Designing a minibinder against a bacterial DUF5069 domain-containing protein

The target is a DUF5069 domain-containing protein from bacteria, with this sequence: MRSGLRREPETKGKPMSTPSQKLTAPNLTQGPPRSPRVRLGGYAMLPRILDKARASLAGQAGDYKFGNPMDRQFFAFTGIAQEALLEQVKSGASDWDILLWVNAQANPRRLPHEIRSWSAWLETMPIGDAEDIEWFAAQVKRLNPARTDLHTIMDYLDADDHASFGGQA

The starting minibinder has this sequence: SYVERELNRLSASPKIDEDLRIDLKFALSYAEYLKANHGDDAGDYPGSYSDLIKRIKEKMKELFG

Structure prediction before any mutation:
Amino acid sequence: MRSGLRREPETKGKPMSTPSQKLTAPNLTQGPPRSPRVRLGGYAMLPRILDKARASLAGQAGDYKFGNPMDRQFFAFTGIAQEALLEQVKSGASDWDILLWVNAQANPRRLPHEIRSWSAWLETMPIGDAEDIEWFAAQVKRLNPARTDLHTIMDYLDADDHASFGGQA
Amino acid sequence: SYVERELNRLSASPKIDEDLRIDLKFALSYAEYLKANHGDDAGDYPGSYSDLIKRIKEKMKELFG
Repeated sequence: MRSGLRREPETKGKPMSTPSQKLTAPNLTQGPPRSPRVRLGGYAMLPRILDKARASLAGQAGDYKFGNPMDRQFFAFTGIAQEALLEQVKSGASDWDILLWVNAQANPRRLPHEIRSWSAWLETMPIGDAEDIEWFAAQVKRLNPARTDLHTIMDYLDADDHASFGGQA
Repeated sequence: SYVERELNRLSASPKIDEDLRIDLKFALSYAEYLKANHGDDAGDYPGSYSDLIKRIKEKMKELFG
């Protein structure tokens, strides 16, 4: 089931009354987060997760959801609570600072080759059962039915990000 | 291993059914990946990857049919 991989609609109210002046955040109403393929310390998804976390705290996440099913795979692999990562982001930590913290907090500790293997799995995992196959086919059809080269969730996410901001899939 | 910890965590969690089902599918996929790339010896897991895969499938059937 991959219906939860799509971003969530933004609420109508604007909660941003006192944004942190120290946070640097991408504006995900104007462009996508970094690709799920971009790695930090060998971790796929992590730069994208940070973009979404930062944007969420600044009230600029648009339709992107921090804590979606792909993000949960990172938290499951590292054993890190989603809320704990969010507190690190709230403190203004850089990508590097967050990586150092992730490496220290991961339980069990993750060796570089384990991180690379996990990232390779997440990038290459096949679409699962018949339900997931039907969902994936519907997404490809919506984006461009000629795109027979799209095979993975990360392929879909990249194509959907592109299409969401004026691109042609 | 992470897959074993994930199964145990998910089995104890009061998560909503849909998120649990999604996360179990990911765990199954990762266990199958590990078996394919490392053979059936699970390392940290006291059984084999085949045993772990079986446990995940059994849990999914128990919870979701």

All structures and changes in binding described here are computed predictions, not measurements.

The first variant makes the replacements Y2F and Y30F, each removing a hydroxyl from a ring. In the starting design, our baseline, Tyr2 in the binder's first helix rests against target Ala76, Phe77 and Arg110, while Tyr30 in its second helix lies on target Trp118 and Trp121. The predicted stability of the complex is essentially unchanged, so the baseline stays. Binder Phe2 loses target Arg110, but Phe30 keeps both tryptophans, suggesting that the rings do most of the packing.

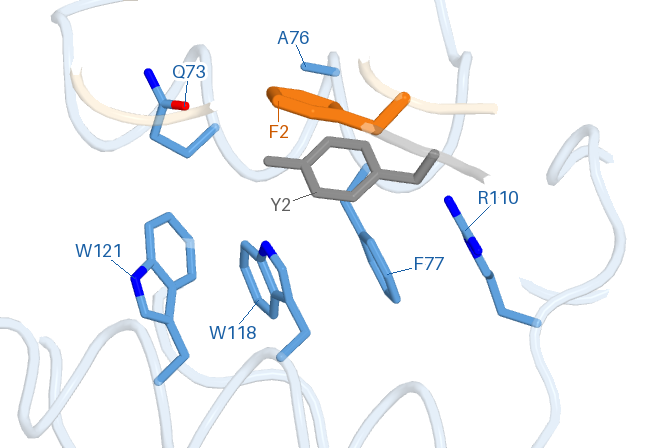
Y2F is shown near target Ala76, Phe77 and Arg110, with the old side chain gray, the new one orange and the target's residues blue. Dashes in these pictures mark polar contacts in a single prediction; a bond that most other predictions lack is treated as absent in the text.

Next, Y30F is paired with D19N. Binder Asp19, in the second helix, lies against target Arg72 and forms a salt bridge with it. This pair is predicted to stabilize the complex, and both replacements enter the baseline. The neutral Asn19 hydrogen bonds to the same arginine, and Phe30 keeps its tryptophan contacts. Binder Asp23 gains a hydrogen bond to target Gln73, and binder Tyr33 reaches target Ala120. Both gains also appear in the first variant, so the amide at position 19 may be what helps, although the two variants differ at position 2 as well.

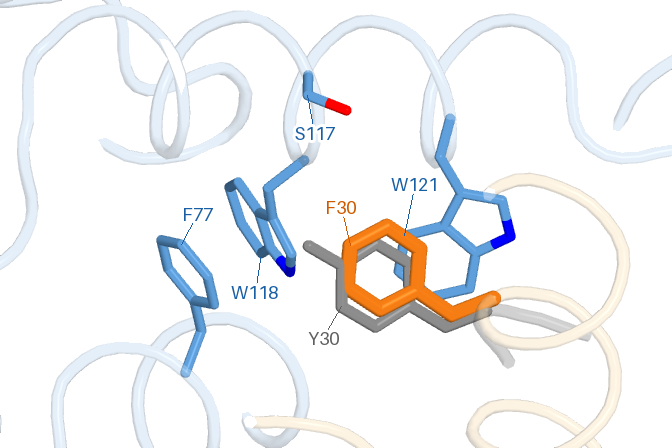
Y30F is shown with target Phe77, Ser117, Trp118 and Trp121.

R21M and S29A both alter the second helix. Binder Arg21 forms a salt bridge with target Glu131 and sits near target Arg2, while binder Ser29 touches and hydrogen bonds to target Trp121. The variant is predicted to destabilize the complex greatly, and it cannot be placed reliably on the target. Methionine has no charge and alanine no hydroxyl, so the loss of either polar interaction could be responsible.

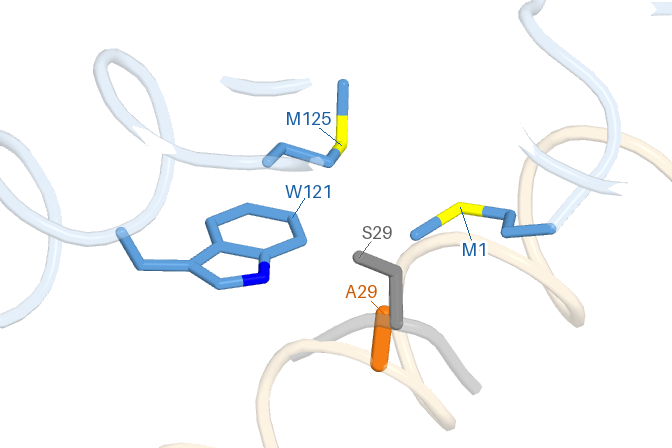
S29A is shown with target Met1, Trp121 and Met125.

Y2H and F30E change the binder's Tyr2, which meets target Ala76, Phe77 and Arg110, and its Phe30, which meets target Trp118 and Trp121. A large destabilization is predicted. The binder shifts, with His2 only grazing target Trp118 and Glu30 only grazing target Phe77 and Trp118. A carboxylate is costly to strip of water and probably suits this aromatic patch poorly, while histidine offers less nonpolar surface than tyrosine.

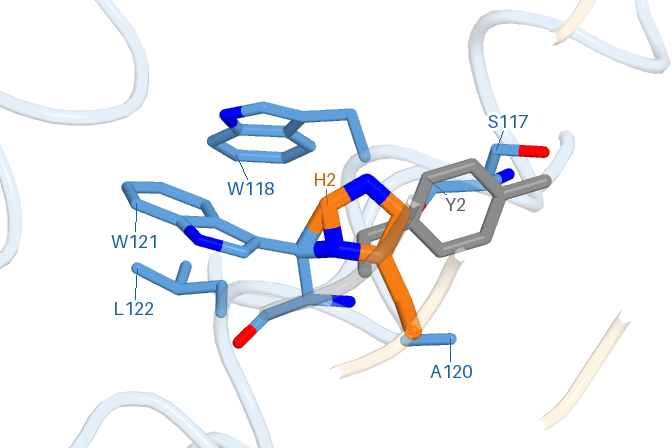
Y2H is shown near target Trp118 and Trp121, with the old binder overlaid on the new pose.

D23E and F26I lie about one helical turn apart. Binder Asp23 forms a salt bridge with target Arg72 and a hydrogen bond with target Gln73, and binder Phe26 nestles among target Met70, Gln73, Trp121 and Met125. Together they are predicted to destabilize the complex severely, leaving no dependable binding arrangement. Glutamate keeps the charge but may carry it too far out, and isoleucine, branched close to the backbone, probably cannot fill the space of a flat ring.

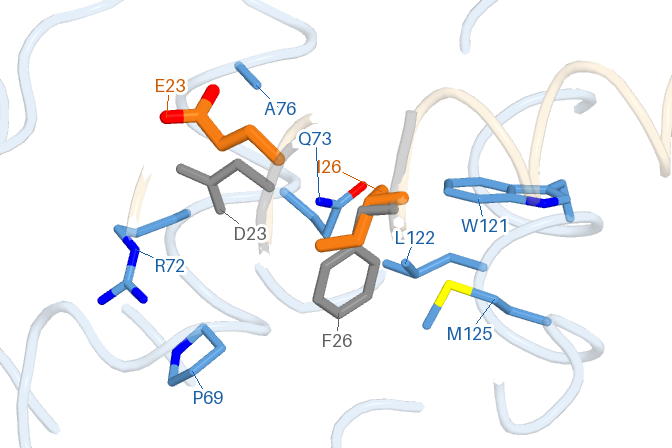
F26I and D23E are shown with target Arg72, Gln73, Trp121 and Met125.

Y2A and F30T put small side chains where binder Tyr2 covers target Ala76, Phe77 and Arg110 and binder Phe30 covers target Trp118 and Trp121. The predicted complex is far less stable, and the binder's position becomes uncertain. Because neither replacement adds a charge, this suggests that losing the rings is costly in itself, though their shares cannot be separated.

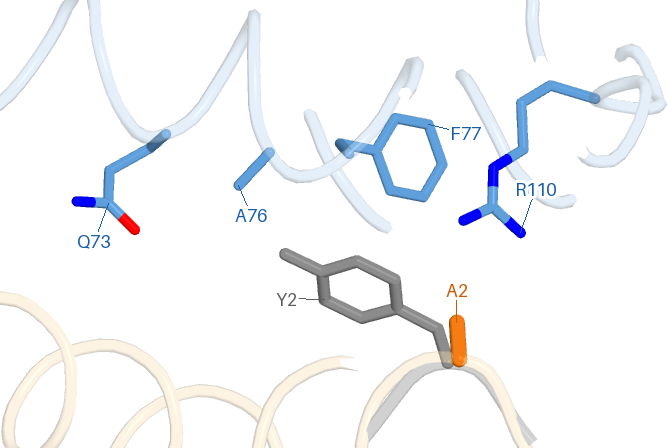
Y2A is shown near target Ala76, Phe77 and Arg110, with the variant overlaid on the earlier design's pose.

Another variant combines R9L in the first helix with I22W in the second. Binder Arg9 just brushes target Ala76, and binder Ile22 rests on target Met1. The prediction is a strong destabilization. Leu9 makes no lasting contact, while Trp22 reaches target Pro69 and Ile153. Some contacts form elsewhere, but binder Asp23 loses its hydrogen bond to target Gln73. The bulky indole may be accommodated at its neighbors' expense, so new contacts need not mean a better fit.

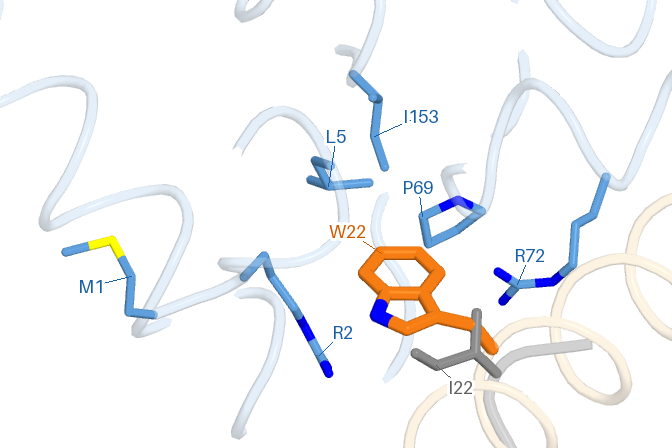
I22W is shown with target Met1, Pro69, Arg72 and Ile153.

F26R comes with H38Y. Binder Phe26 contacts target Met70, Gln73, Trp121 and Met125, and His38, farther along the same helix, hydrogen bonds to target Ser117. These replacements are predicted to destabilize the complex markedly. Tyr38 preserves the bond to the serine. Arg26 bonds to the backbone of target Pro69 but loses target Met70, and binder Asp23 no longer bonds to target Gln73. The likely cost is a positive charge in a largely nonpolar pocket, with no salt bridge to compensate.

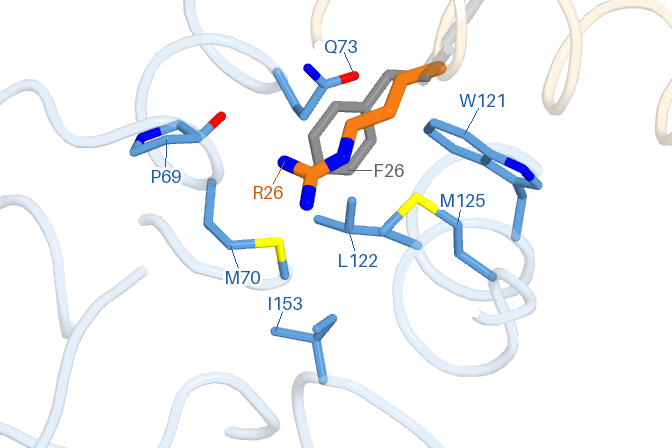
F26R is shown with target Pro69, Met70, Gln73, Trp121 and Met125.

R5F and F26S add a ring to the first helix and take one from that same pocket. Binder Arg5 leans on target Pro108, near the like charge of target Arg110. The modelled complex is greatly destabilized. Phe5 lies against target Asn107 and Pro108, while Ser26 hydrogen bonds to target Gln73 but gives up the packing of Phe26. Binder Asn19, Arg21 and Asp23 also lose polar interactions. A small polar side chain probably cannot make up for an emptied pocket.

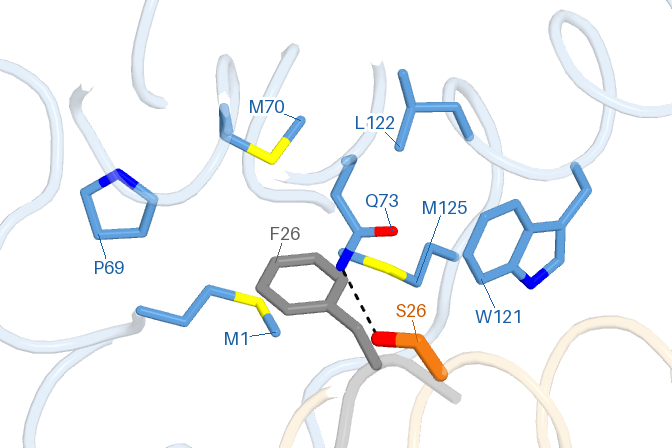
F26S is shown with target Met70, Gln73, Trp121 and Met125.

R5H and D23I replace binder Arg5, beside target Pro108 and Arg110, and binder Asp23, the partner of target Arg72 and Gln73. The pair is predicted to destabilize the complex sharply, and no trustworthy placement emerges. Isoleucine's side chain can form neither a salt bridge nor a hydrogen bond. Taken with D23E, this hints that position 23 needs a short acidic side chain, although neither replacement is tested alone.

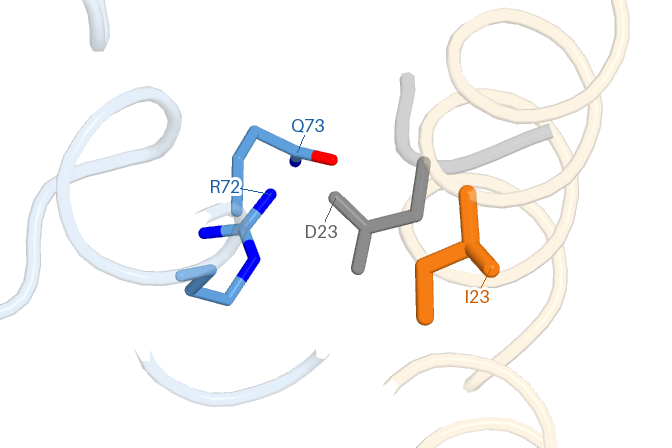
D23I is shown near target Arg72 and Gln73, with the variant overlaid on the earlier design's pose.

Y2V and N19V substitute valine for binder Tyr2, which lies on target Ala76, Phe77 and Arg110, and for binder Asn19, which hydrogen bonds to target Arg72. Predicted stability falls steeply. The binder moves, and Val2 ends up at a different patch, against target Arg142 and with a backbone hydrogen bond to target Asp160. Val19 still touches target Arg72 but no longer bonds to it. The lost ring and amide may both help to hold the binder in register.

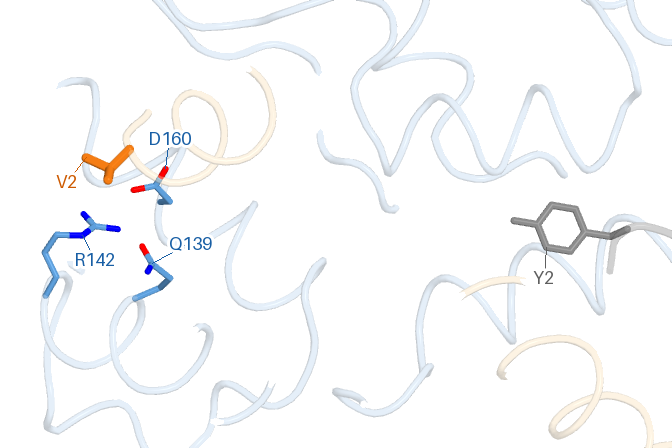
Y2V is shown near target Gln139, Arg142 and Asp160, with the old binder overlaid on the new pose.

R5K is then combined with E18G. Binder Arg5 touches target Pro108, and Glu18, in the second helix, forms a salt bridge with target Arg2 while lying near target Glu131. The variant is predicted to destabilize the complex. Lys5 trades the proline contact for a hydrogen bond to the backbone of target Asn107, and Gly18 has no persistent partner. Losing the salt bridge may matter, as may glycine's tendency to loosen a helix.

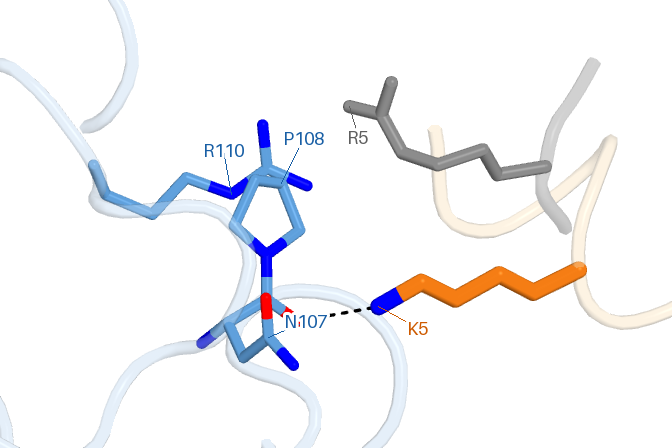
R5K is shown with target Asn107, Pro108 and Arg110.

F26W and S29I enlarge neighboring binder residues that both touch target Trp121, Phe26 from within its pocket and Ser29 through a hydrogen bond. The complex is predicted to be heavily destabilized, with no well-defined position for the binder. Crowding is a plausible cause, and isoleucine also lacks the serine's hydroxyl. Being aromatic may not be enough at position 26 if the ring is too large.

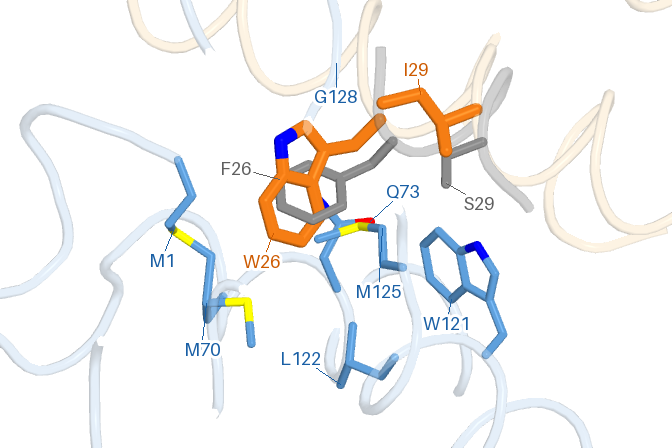
F26W and S29I are shown with target Met70, Gln73, Trp121 and Met125.

E6D and S29A each trim a side chain. Binder Glu6, in the first helix, has only glancing contact with target Ala76, whereas binder Ser29 hydrogen bonds to target Trp121. They are predicted to destabilize the complex by a wide margin. Asp6 remains peripheral, and Ala29 still touches the tryptophan but loses the bond. Binder Tyr33 also parts from target Ala120. Every variant lacking the Ser29 hydroxyl fares much worse, which points to that bond, though aspartate's lower helix propensity could contribute here.

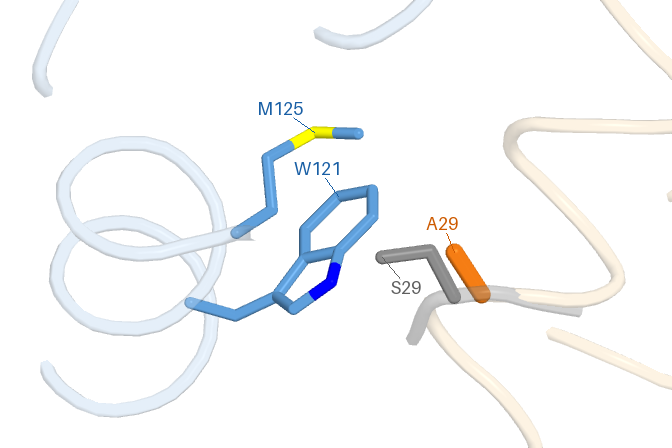
S29A is shown with target Trp121 and Met125.

N19Q lengthens the binder amide that bonds to target Arg72, and Y33F removes the hydroxyl from a second-helix ring lying on target Ala120 and Trp121. The result is a large predicted destabilization, and the binder shifts. Phe33 retains both partners, while Gln19 touches the arginine without a hydrogen bond. Aspartate and asparagine both make a polar interaction here, whereas valine and glutamine do not, so reach probably matters along with polarity. A role for the Tyr33 hydroxyl cannot be excluded.

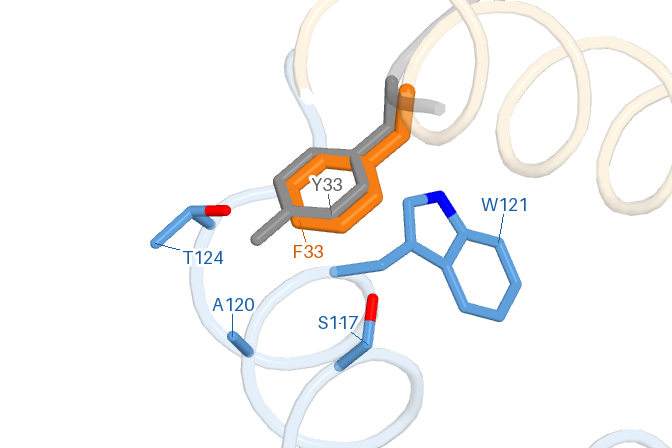
Y33F is shown with target Ser117, Ala120, Trp121 and Thr124.

Y2W and I22Y enlarge binder Tyr2, against target Ala76, Phe77 and Arg110, and binder Ile22, against target Met1. This combination is predicted to destabilize the complex. Trp2 keeps the tyrosine's partners and adds a hydrogen bond to the backbone of target Ala76, but Tyr22 leaves the methionine and only skims target Arg72. Position 22 is the likelier source of the cost, since tryptophan there also loses the methionine.

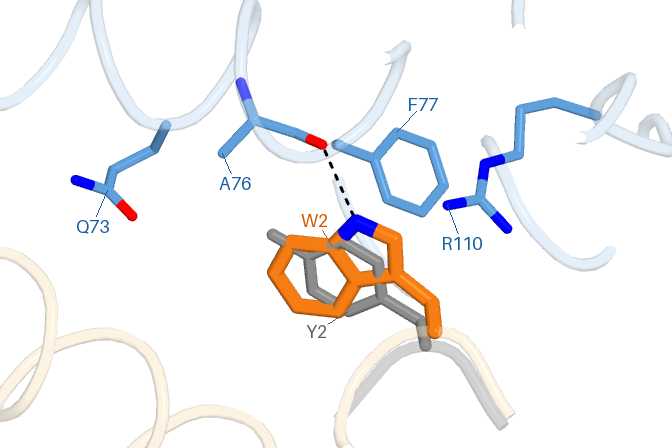
Y2W is shown with target Gln73, Ala76, Phe77 and Arg110.

R9Q and L34I sit at the rim of the interface, where binder Arg9 lightly touches target Ala76 and Leu34, in the second helix, lightly touches target Ser117. The complex is predicted to lose stability. Gln9 has no consistent contact, and Ile34 remains marginal. Among other small changes, binder Tyr2 loses target Arg110, binder Arg5 loses target Pro108, and binder Asp44 nears the like-charged target Glu114. The replaced residues' own contacts do not explain the result.

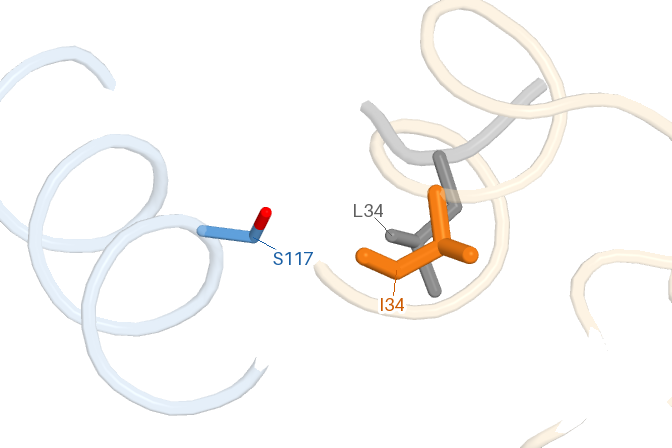
L34I is shown with target Ser117.

L24F and A36R replace binder Leu24 and Ala36, second-helix residues with no sustained contact with the target. The pair is predicted to stabilize the complex and joins the baseline. Neither new side chain engages the target steadily, although binder Asn19 gains a backbone hydrogen bond to target Arg72. Direct contacts offer little explanation. The replacements may subtly alter the binder's own packing or surface charge, and neither can be credited alone.

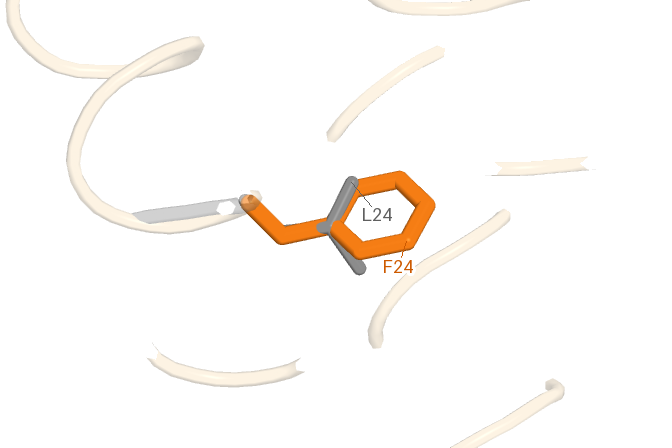
L24F is shown, with no target residue near enough to be drawn.

The best design overall carries D19N, L24F, Y30F and A36R. It is predicted to form a far more stable complex than the starting design, and its interface is modelled with confidence.

Its sequence is: SYVERELNRLSASPKIDENLRIDFKFALSFAEYLKRNHGDDAGDYPGSYSDLIKRIKEKMKELFG

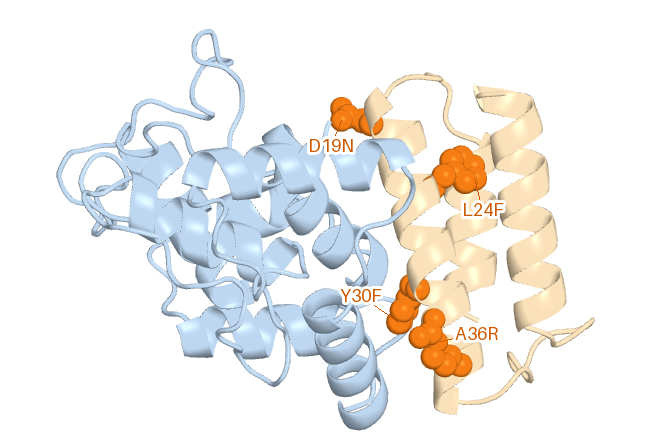
The whole final complex is shown with the target pale blue, the binder pale orange and the side chains that differ from the start as orange spheres.

For this target, the predictions favor a helix that presents an aromatic face with polar groups alongside. Binder Phe26 fits among target Met70, Gln73, Trp121 and Met125, binder Phe30 covers target Trp118 and Trp121, and binder Tyr33 covers target Ala120 and Trp121. Among these rings, a small hydroxyl-bearing residue at position 29 bonds to target Trp121. From the first helix, an aromatic residue at position 2, tyrosine in the best design, lies on target Ala76, Phe77 and Arg110.

The favored polar groups beside target Arg72 and Gln73 are short ones, the binder's Asn19 and Asp23. Positive side chains at binder positions 21 and 25 meet the target's acidic patch of Asp129, Glu131 and Asp132, and binder Ile22 rests on target Met1 and Pro69.

Because the replacements come in pairs, preferences at single positions remain inferences. With that caution, the predictions argue against shrinking or charging the rings at 26 and 30, shrinking the ring at 2, adding bulk at 22 or 26, removing the hydroxyl at 29, and putting longer or nonpolar side chains at 19 and 23. They also suggest that positions away from the interface, such as 24 and 36, are worth exploring.